# An antibody Fv against a Georgenia glutaredoxin

Target, a glutaredoxin from Georgenia (possibly one domain of the protein): MTTRITIVTTPVCHFQEEVRQTLDALARDYPLEVREVALDSREGHALVNAHRPAMMPLVLVDDVYLSEGPLARRSLEGLLLARHEAVPAGR

Starting Fv: VH: EVQLVESGGGLVQPGRSLTLSCGASGFTFSKYDMHWVRQAPGKGLEWVSGIDSDGEDTGYADSVKGRFIISRDNAKNSLYLHMRSLTAEDTALYYCAKDLDGHFYIRLRLDYWGQGTLVTVSS VL: QSVLTQPPSVSAAPGQKVAISCSGSTSNILWMLVSWYQQFPGTAPKLLLYDNNKRASGIPDRFSGSKSGTSATLGITGLQTGDEAVYFCSTWDVTLDTGLFGGGTKLTVL

## The site

The Fv faces a target helix running through R74, S75, G78, L79 and E85, along with the neighbouring strand residues V61, V64, Y65 and L66. The heavy chain gathers around R74, while the light chain covers S75 and a largely nonpolar surface between helix and strands.

Binder residues carry H: or L: for the heavy or light chain, and target residues have no prefix. Numbering is sequential along each chain and follows no antibody scheme. All structures and outcomes are computed predictions, with no binding measured.

## Around R74 and the helix

The first design carries L:D97G in CDR-L3 and ranks lower than the starting Fv. The aspartate rests against A72, forms a salt bridge with R74 and hydrogen-bonds to S75. With glycine, the model finds no reliable binding position, plausibly because those side-chain interactions are gone. The starting Fv remains the best design so far.

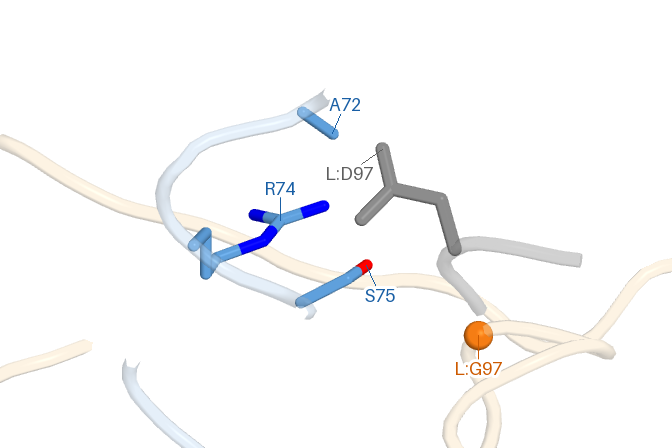
L:D97G beside A72, R74 and S75, with the old side chain in gray, the new residue in orange and target residues in blue. Only one of the repeated predictions is pictured each time, with dashes for its possible hydrogen bonds; the text counts only contacts that most of the models share.

Pairing H:G55D in CDR-H2 with H:F104R in CDR-H3 is predicted to improve binding. H:55 has no lasting contact with the target before or after. H:F104 lies against R74, E77, G78 and L81, whereas the arginine keeps only L81. The contacts do not explain the gain, and neither swap can be credited alone. Both are carried forward.

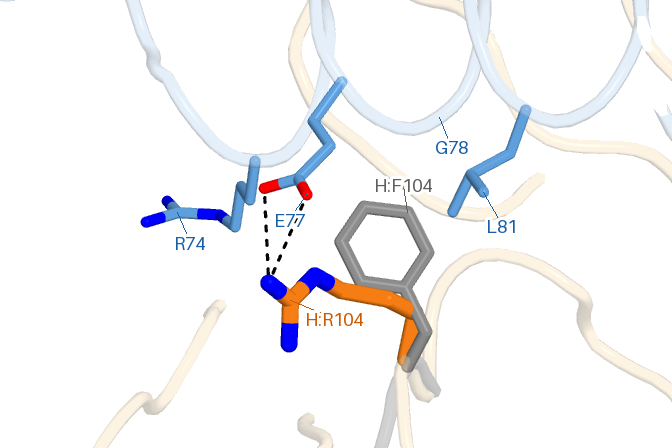
H:F104R with target residues R74, E77, G78 and L81.

H:R104K, together with L:D93T in CDR-L3, has a negative predicted effect. Beforehand, H:R104 leans on L81 and L:D93 only grazes S75; afterwards, the placement of the Fv is uncertain. Lysine keeps the charge but lacks arginine's flat guanidinium group, and threonine might alter the light-chain loop. Either could be responsible, and neither is kept.

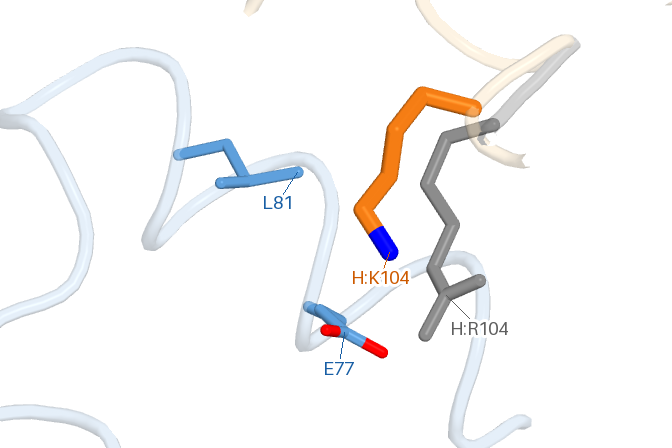
H:R104K near target residues E77 and L81.

A design with L:T26S in CDR-L1 and L:D97E ranks far lower than the best design so far. Serine removes a methyl group from a residue touching V64, while glutamate lengthens the side chain that meets A72, R74 and S75. No dependable complex emerges. A displaced carboxylate is a possible cause, although the serine may share the blame. Both swaps are dropped.

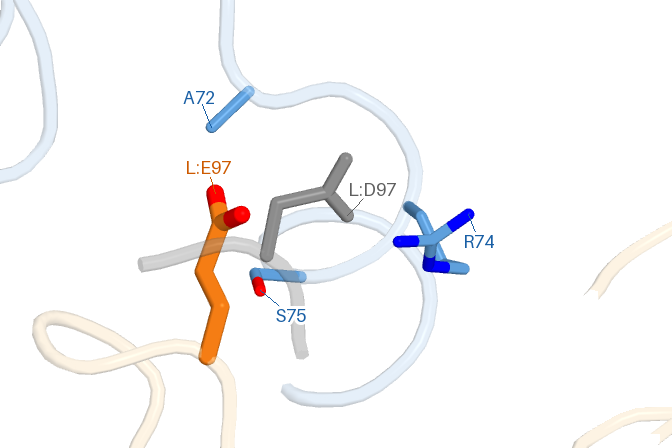
L:D97E with target residues A72, R74 and S75.

## CDR-H3 against the helix

With H:D101H and H:Y105F, predicted binding is essentially unchanged. H:101 makes no steady contact in either form. H:Y105 both lies against R74 and hydrogen-bonds to it, and phenylalanine keeps the packing without the bond. The hydroxyl therefore appears dispensable, but with no gain the swaps are not adopted.

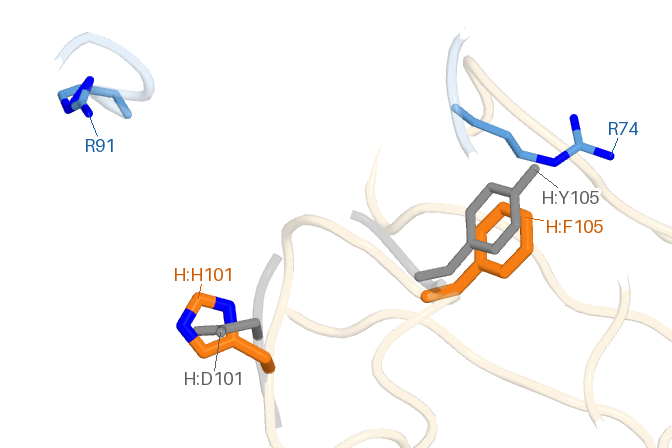
H:Y105F and H:D101H with target residues R74 and R91.

H:Y105E alone is predicted to destabilize the complex greatly. An acid might seem a natural partner for R74, yet once it replaces the tyrosine that packs and bonds there, the model cannot settle on a binding position. Given the tolerance of phenylalanine, the ring seems to be what matters, offering the arginine a broad surface. Tyrosine stays.

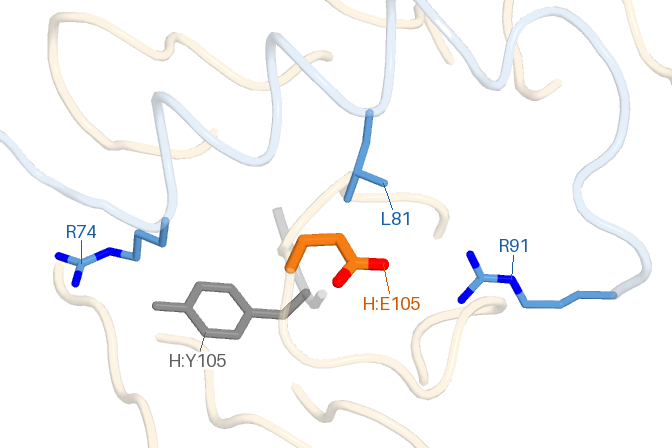
H:Y105E laid onto the earlier design's pose, with target residues R74, L81 and R91.

At the next position, H:I106F ranks lower. Isoleucine fits against R74 and G78, while the phenylalanine design has no trustworthy docking arrangement. Contact with a glycine means a close approach to the helix backbone, so a large, rigid ring may lack room. The swap is discarded.

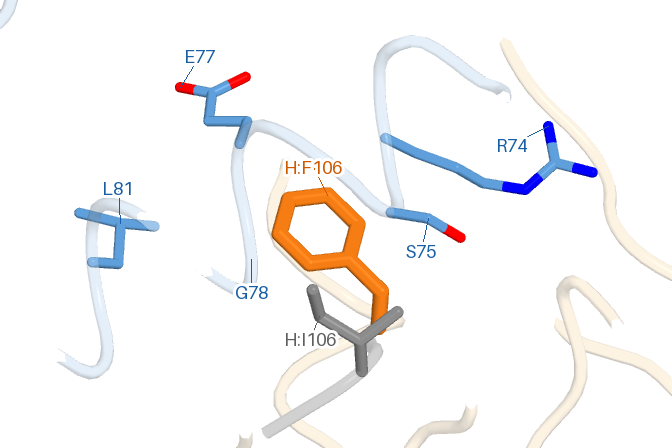
H:I106F with target residues R74, S75, E77, G78 and L81.

At the same position, H:I106V is predicted to stabilize the complex greatly. Valine keeps the contact with R74 and gives up the one with G78. It is branched and nonpolar like isoleucine but one carbon smaller, which may let the loop sit against the helix with less crowding. Losing a contact need not mean a poorer fit. H:V106 joins the best design so far.

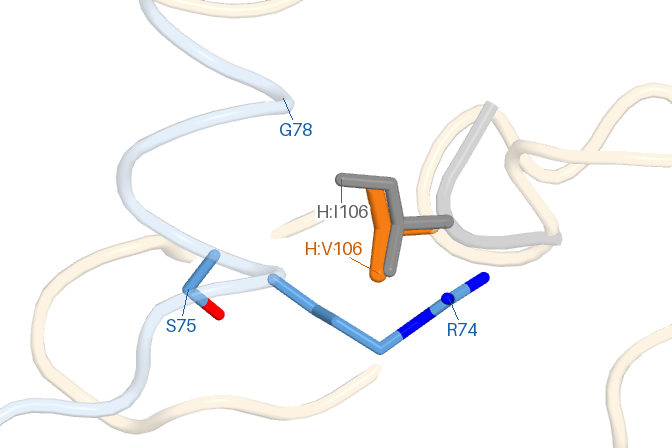
H:I106V beside target residues R74, S75 and G78.

## The light-chain tryptophans and the charged helix residues

Combining H:D33F in CDR-H1 with L:W92L in CDR-L3 has a strongly negative predicted effect. H:D33 has no stable target contact, whereas L:W92 hydrogen-bonds to S75, which a leucine side chain cannot do. The new complex is too uncertain to interpret. Loss of that bond or the added bulk at H:33 could account for the result, and both original residues stay.

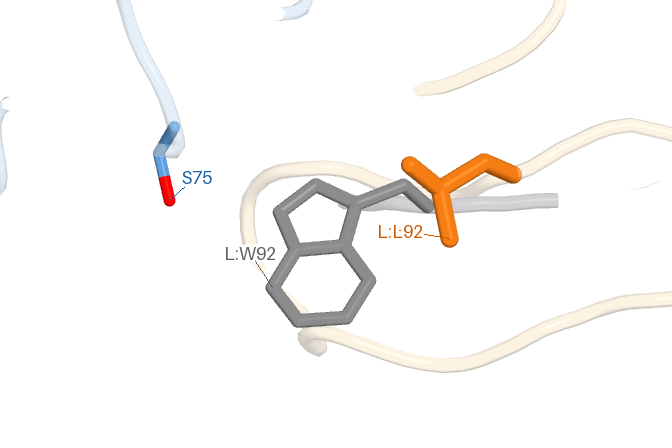
L:W92L beside target residue S75.

H:D57Q in CDR-H2 with L:W31L in CDR-L1 is predicted to impair binding severely. H:D57 touches R74 and forms a salt bridge with it, and L:W31 covers V61, V64 and L79. The swaps remove a charge and shrink a nonpolar surface at once, leaving no well-defined pose. Their costs cannot be separated, and the pair is rejected.

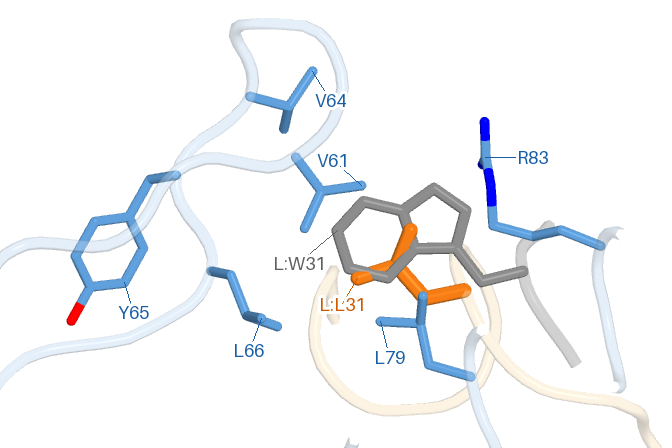
L:W31L with target residues V61, V64, Y65, L66, L79 and R83.

The design carrying H:R104H and H:R109K, both in CDR-H3, ranks higher. Where H:R104 meets only L81, histidine also lies against E77 and hydrogen-bonds to R74. H:R109 has no steady partner, but lysine forms a salt bridge with E85. A compact, mostly neutral ring may suit the neighbourhood of R74, although either swap could supply the gain. Both are carried forward.

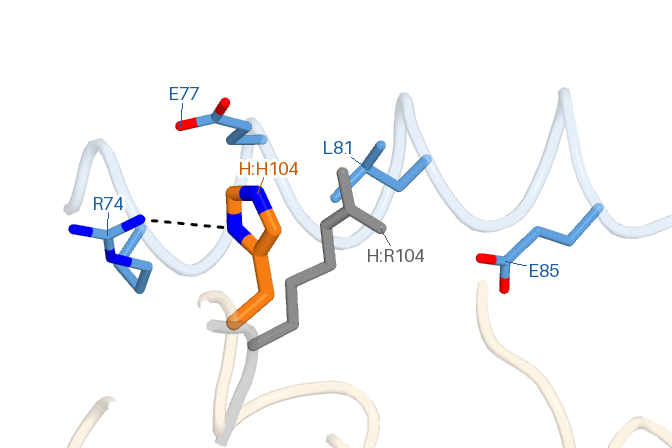
H:R104H with target residues R74, E77, L81 and E85.

H:D55T with L:W31Y ranks far lower. H:55 still has no steady contact. Tyrosine retains the tryptophan's contacts with V61, V64, L66 and L79 and adds hydrogen bonds to the backbone of V61 and V64.

Around R74, however, the H:D52 salt bridge, H:D57 packing and H:H104 hydrogen bond disappear, while an H:Y105 hydrogen bond and an L:D97 salt bridge form. This rearrangement may outweigh the local additions, but which swap drives it is unclear. Neither is retained.

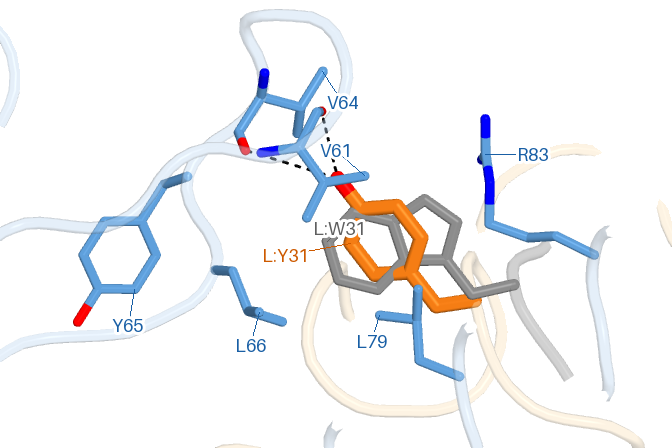
L:W31Y with target residues V61, V64, Y65, L66, L79 and R83.

## CDR-L2 and the target's C-terminal end

L:K54R in CDR-L2 has a neutral predicted effect. Neither lysine nor arginine holds a contact with the target, and the charge is conserved, so the interface presumably sees little difference. Lysine stays.

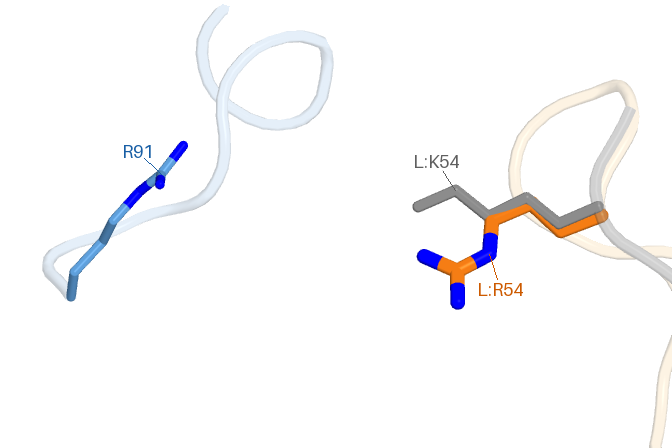
L:K54R with target residue R91.

The same swap, L:K54R, combined with H:D101T ranks about level with the best design so far. The arginine now brushes V87, and threonine, like the aspartate before it, finds no steady partner. Both positions appear peripheral, and the design is set aside.

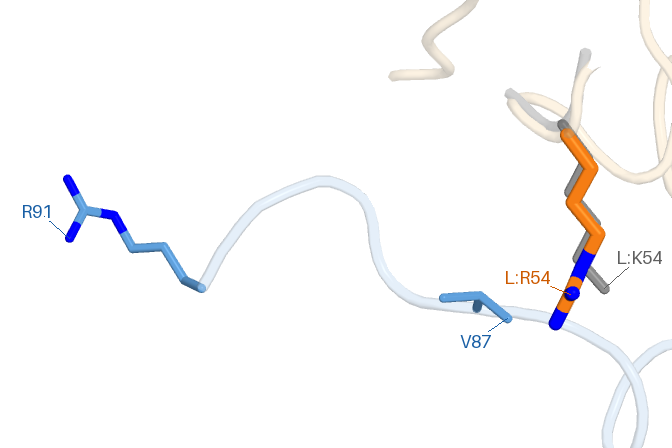
L:K54R with target residues V87 and R91.

## The strand edge and the adjoining helix face

L:T95Y and L:D97E, both in CDR-L3, are together predicted to destabilize the complex. L:T95 rests on Y65 and hydrogen-bonds to the L66 backbone; tyrosine touches both residues and bonds to the Y65 backbone instead. Glutamate keeps the A72 contact but loses the aspartate's bond to S75.

Nearby, L:T26 parts from V64, L:W31 from V61 and L:V94 from L66. H:R107 gains contact with L81, and H:D101 approaches the like-charged E85. The larger side chains may be displacing the light chain from the strands. Neither swap is kept.

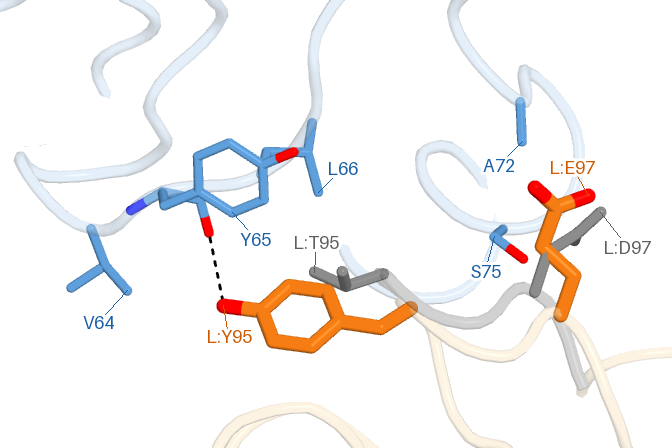
L:T95Y and L:D97E with target residues V64, Y65, L66, A72 and S75.

For H:Y105Q with L:M32N in CDR-L1, the predicted effect is strongly negative. The tyrosine's packing against R74 fades to a glancing touch. Methionine sits on G78 and L79, whereas asparagine only skims them and A82. H:D52 also loses its salt bridge to R74, and H:H104 loses both its R74 bond and its E77 contact. Polar amides seem poor substitutes for these packing surfaces, though the share of each is unknown. Both swaps are dropped.

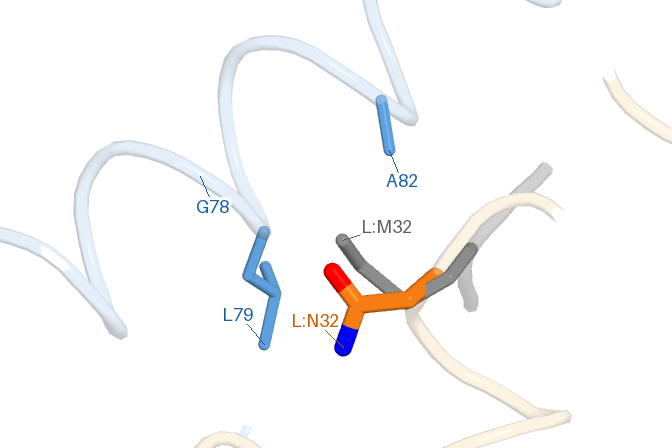
L:M32N beside target residues G78, L79 and A82.

H:V106A with L:V94S in CDR-L3 is predicted to impair binding. Alanine scarcely reaches R74, against which valine packs. L:V94 touches L66, S75 and L79, while serine keeps only S75 and bonds to its backbone. H:H104 trades its bond to the R74 side chain for bonds to the backbone of R74 and G78, and L:W92 settles against S75. These additions apparently fail to repay the lost nonpolar contact, so both valines stay.

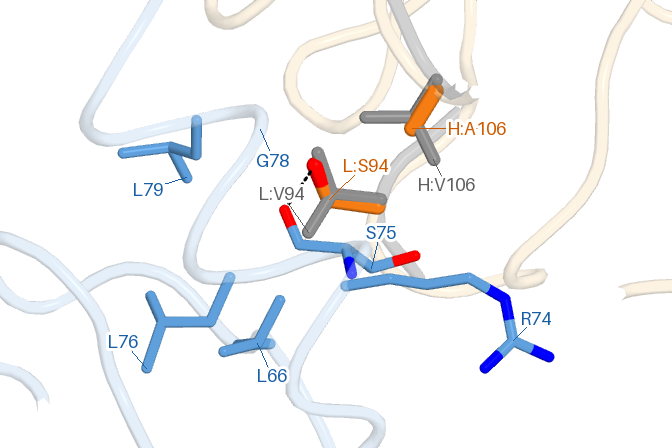
L:V94S and H:V106A with target residues L66, R74, S75, L76, G78 and L79.

L:T26N ranks about the same as the best design so far. Threonine's contact with V64 gives way to a hydrogen bond from asparagine to the Y65 backbone, while L:T95 loses its bond to the L66 backbone. At E85, H:R107 gains packing and the like-charged H:D101 draws close. Gains and losses seem to cancel, and threonine is retained.

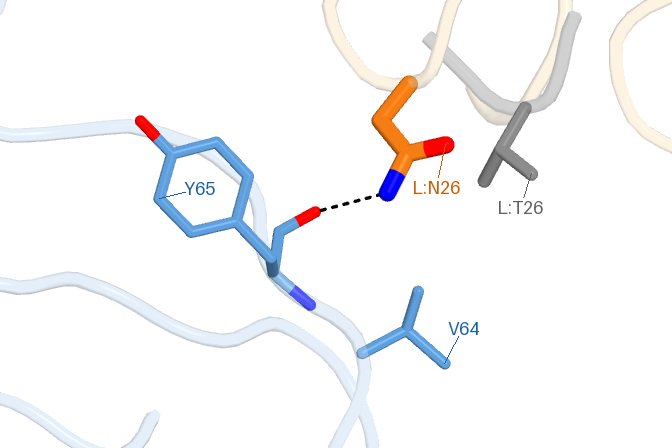
L:T26N beside target residues V64 and Y65.

## The interface as a whole

The best design overall carries H:G55D, H:F104H, H:I106V and H:R109K. It ranks far higher than the starting Fv, and its interface is predicted with confidence.

Final Fv: VH: EVQLVESGGGLVQPGRSLTLSCGASGFTFSKYDMHWVRQAPGKGLEWVSGIDSDDEDTGYADSVKGRFIISRDNAKNSLYLHMRSLTAEDTALYYCAKDLDGHHYVRLKLDYWGQGTLVTVSS VL: QSVLTQPPSVSAAPGQKVAISCSGSTSNILWMLVSWYQQFPGTAPKLLLYDNNKRASGIPDRFSGSKSGTSATLGITGLQTGDEAVYFCSTWDVTLDTGLFGGGTKLTVL

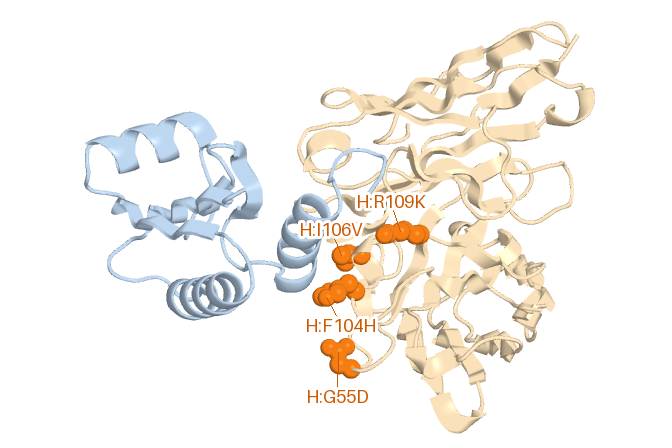
The whole final complex, with the target in pale blue, the binder in pale orange and side chains that differ from the start as orange spheres.

The predictions favor a binder that surrounds R74 with both charge and shape: aspartates at H:52 and H:57, an aromatic ring at H:105, and a small branched side chain at H:106, where valine gives the only gain traced to a single swap. Along the helix, they favor histidine at H:104 together with lysine at H:109, which joins H:R107 in pairing with E85.

On the light chain, they favor nonpolar cover from L:W31, L:M32 and L:V94 over the surface around L66 and L79. This is bordered by hydrogen bonds from L:W92 and L:D97 to S75, and from L:T95 to the L66 backbone. Most of this evidence comes from paired swaps, so individual preferences are less certain. H:101 and L:54 tolerate the changes tried.

The clearest things to avoid are glutamate at H:105, a bulky ring at H:106 and glycine at L:97. Designs that lengthen L:D97, shrink either of these tryptophans or make the nonpolar contacts polar also rank lower, even when new hydrogen bonds appear.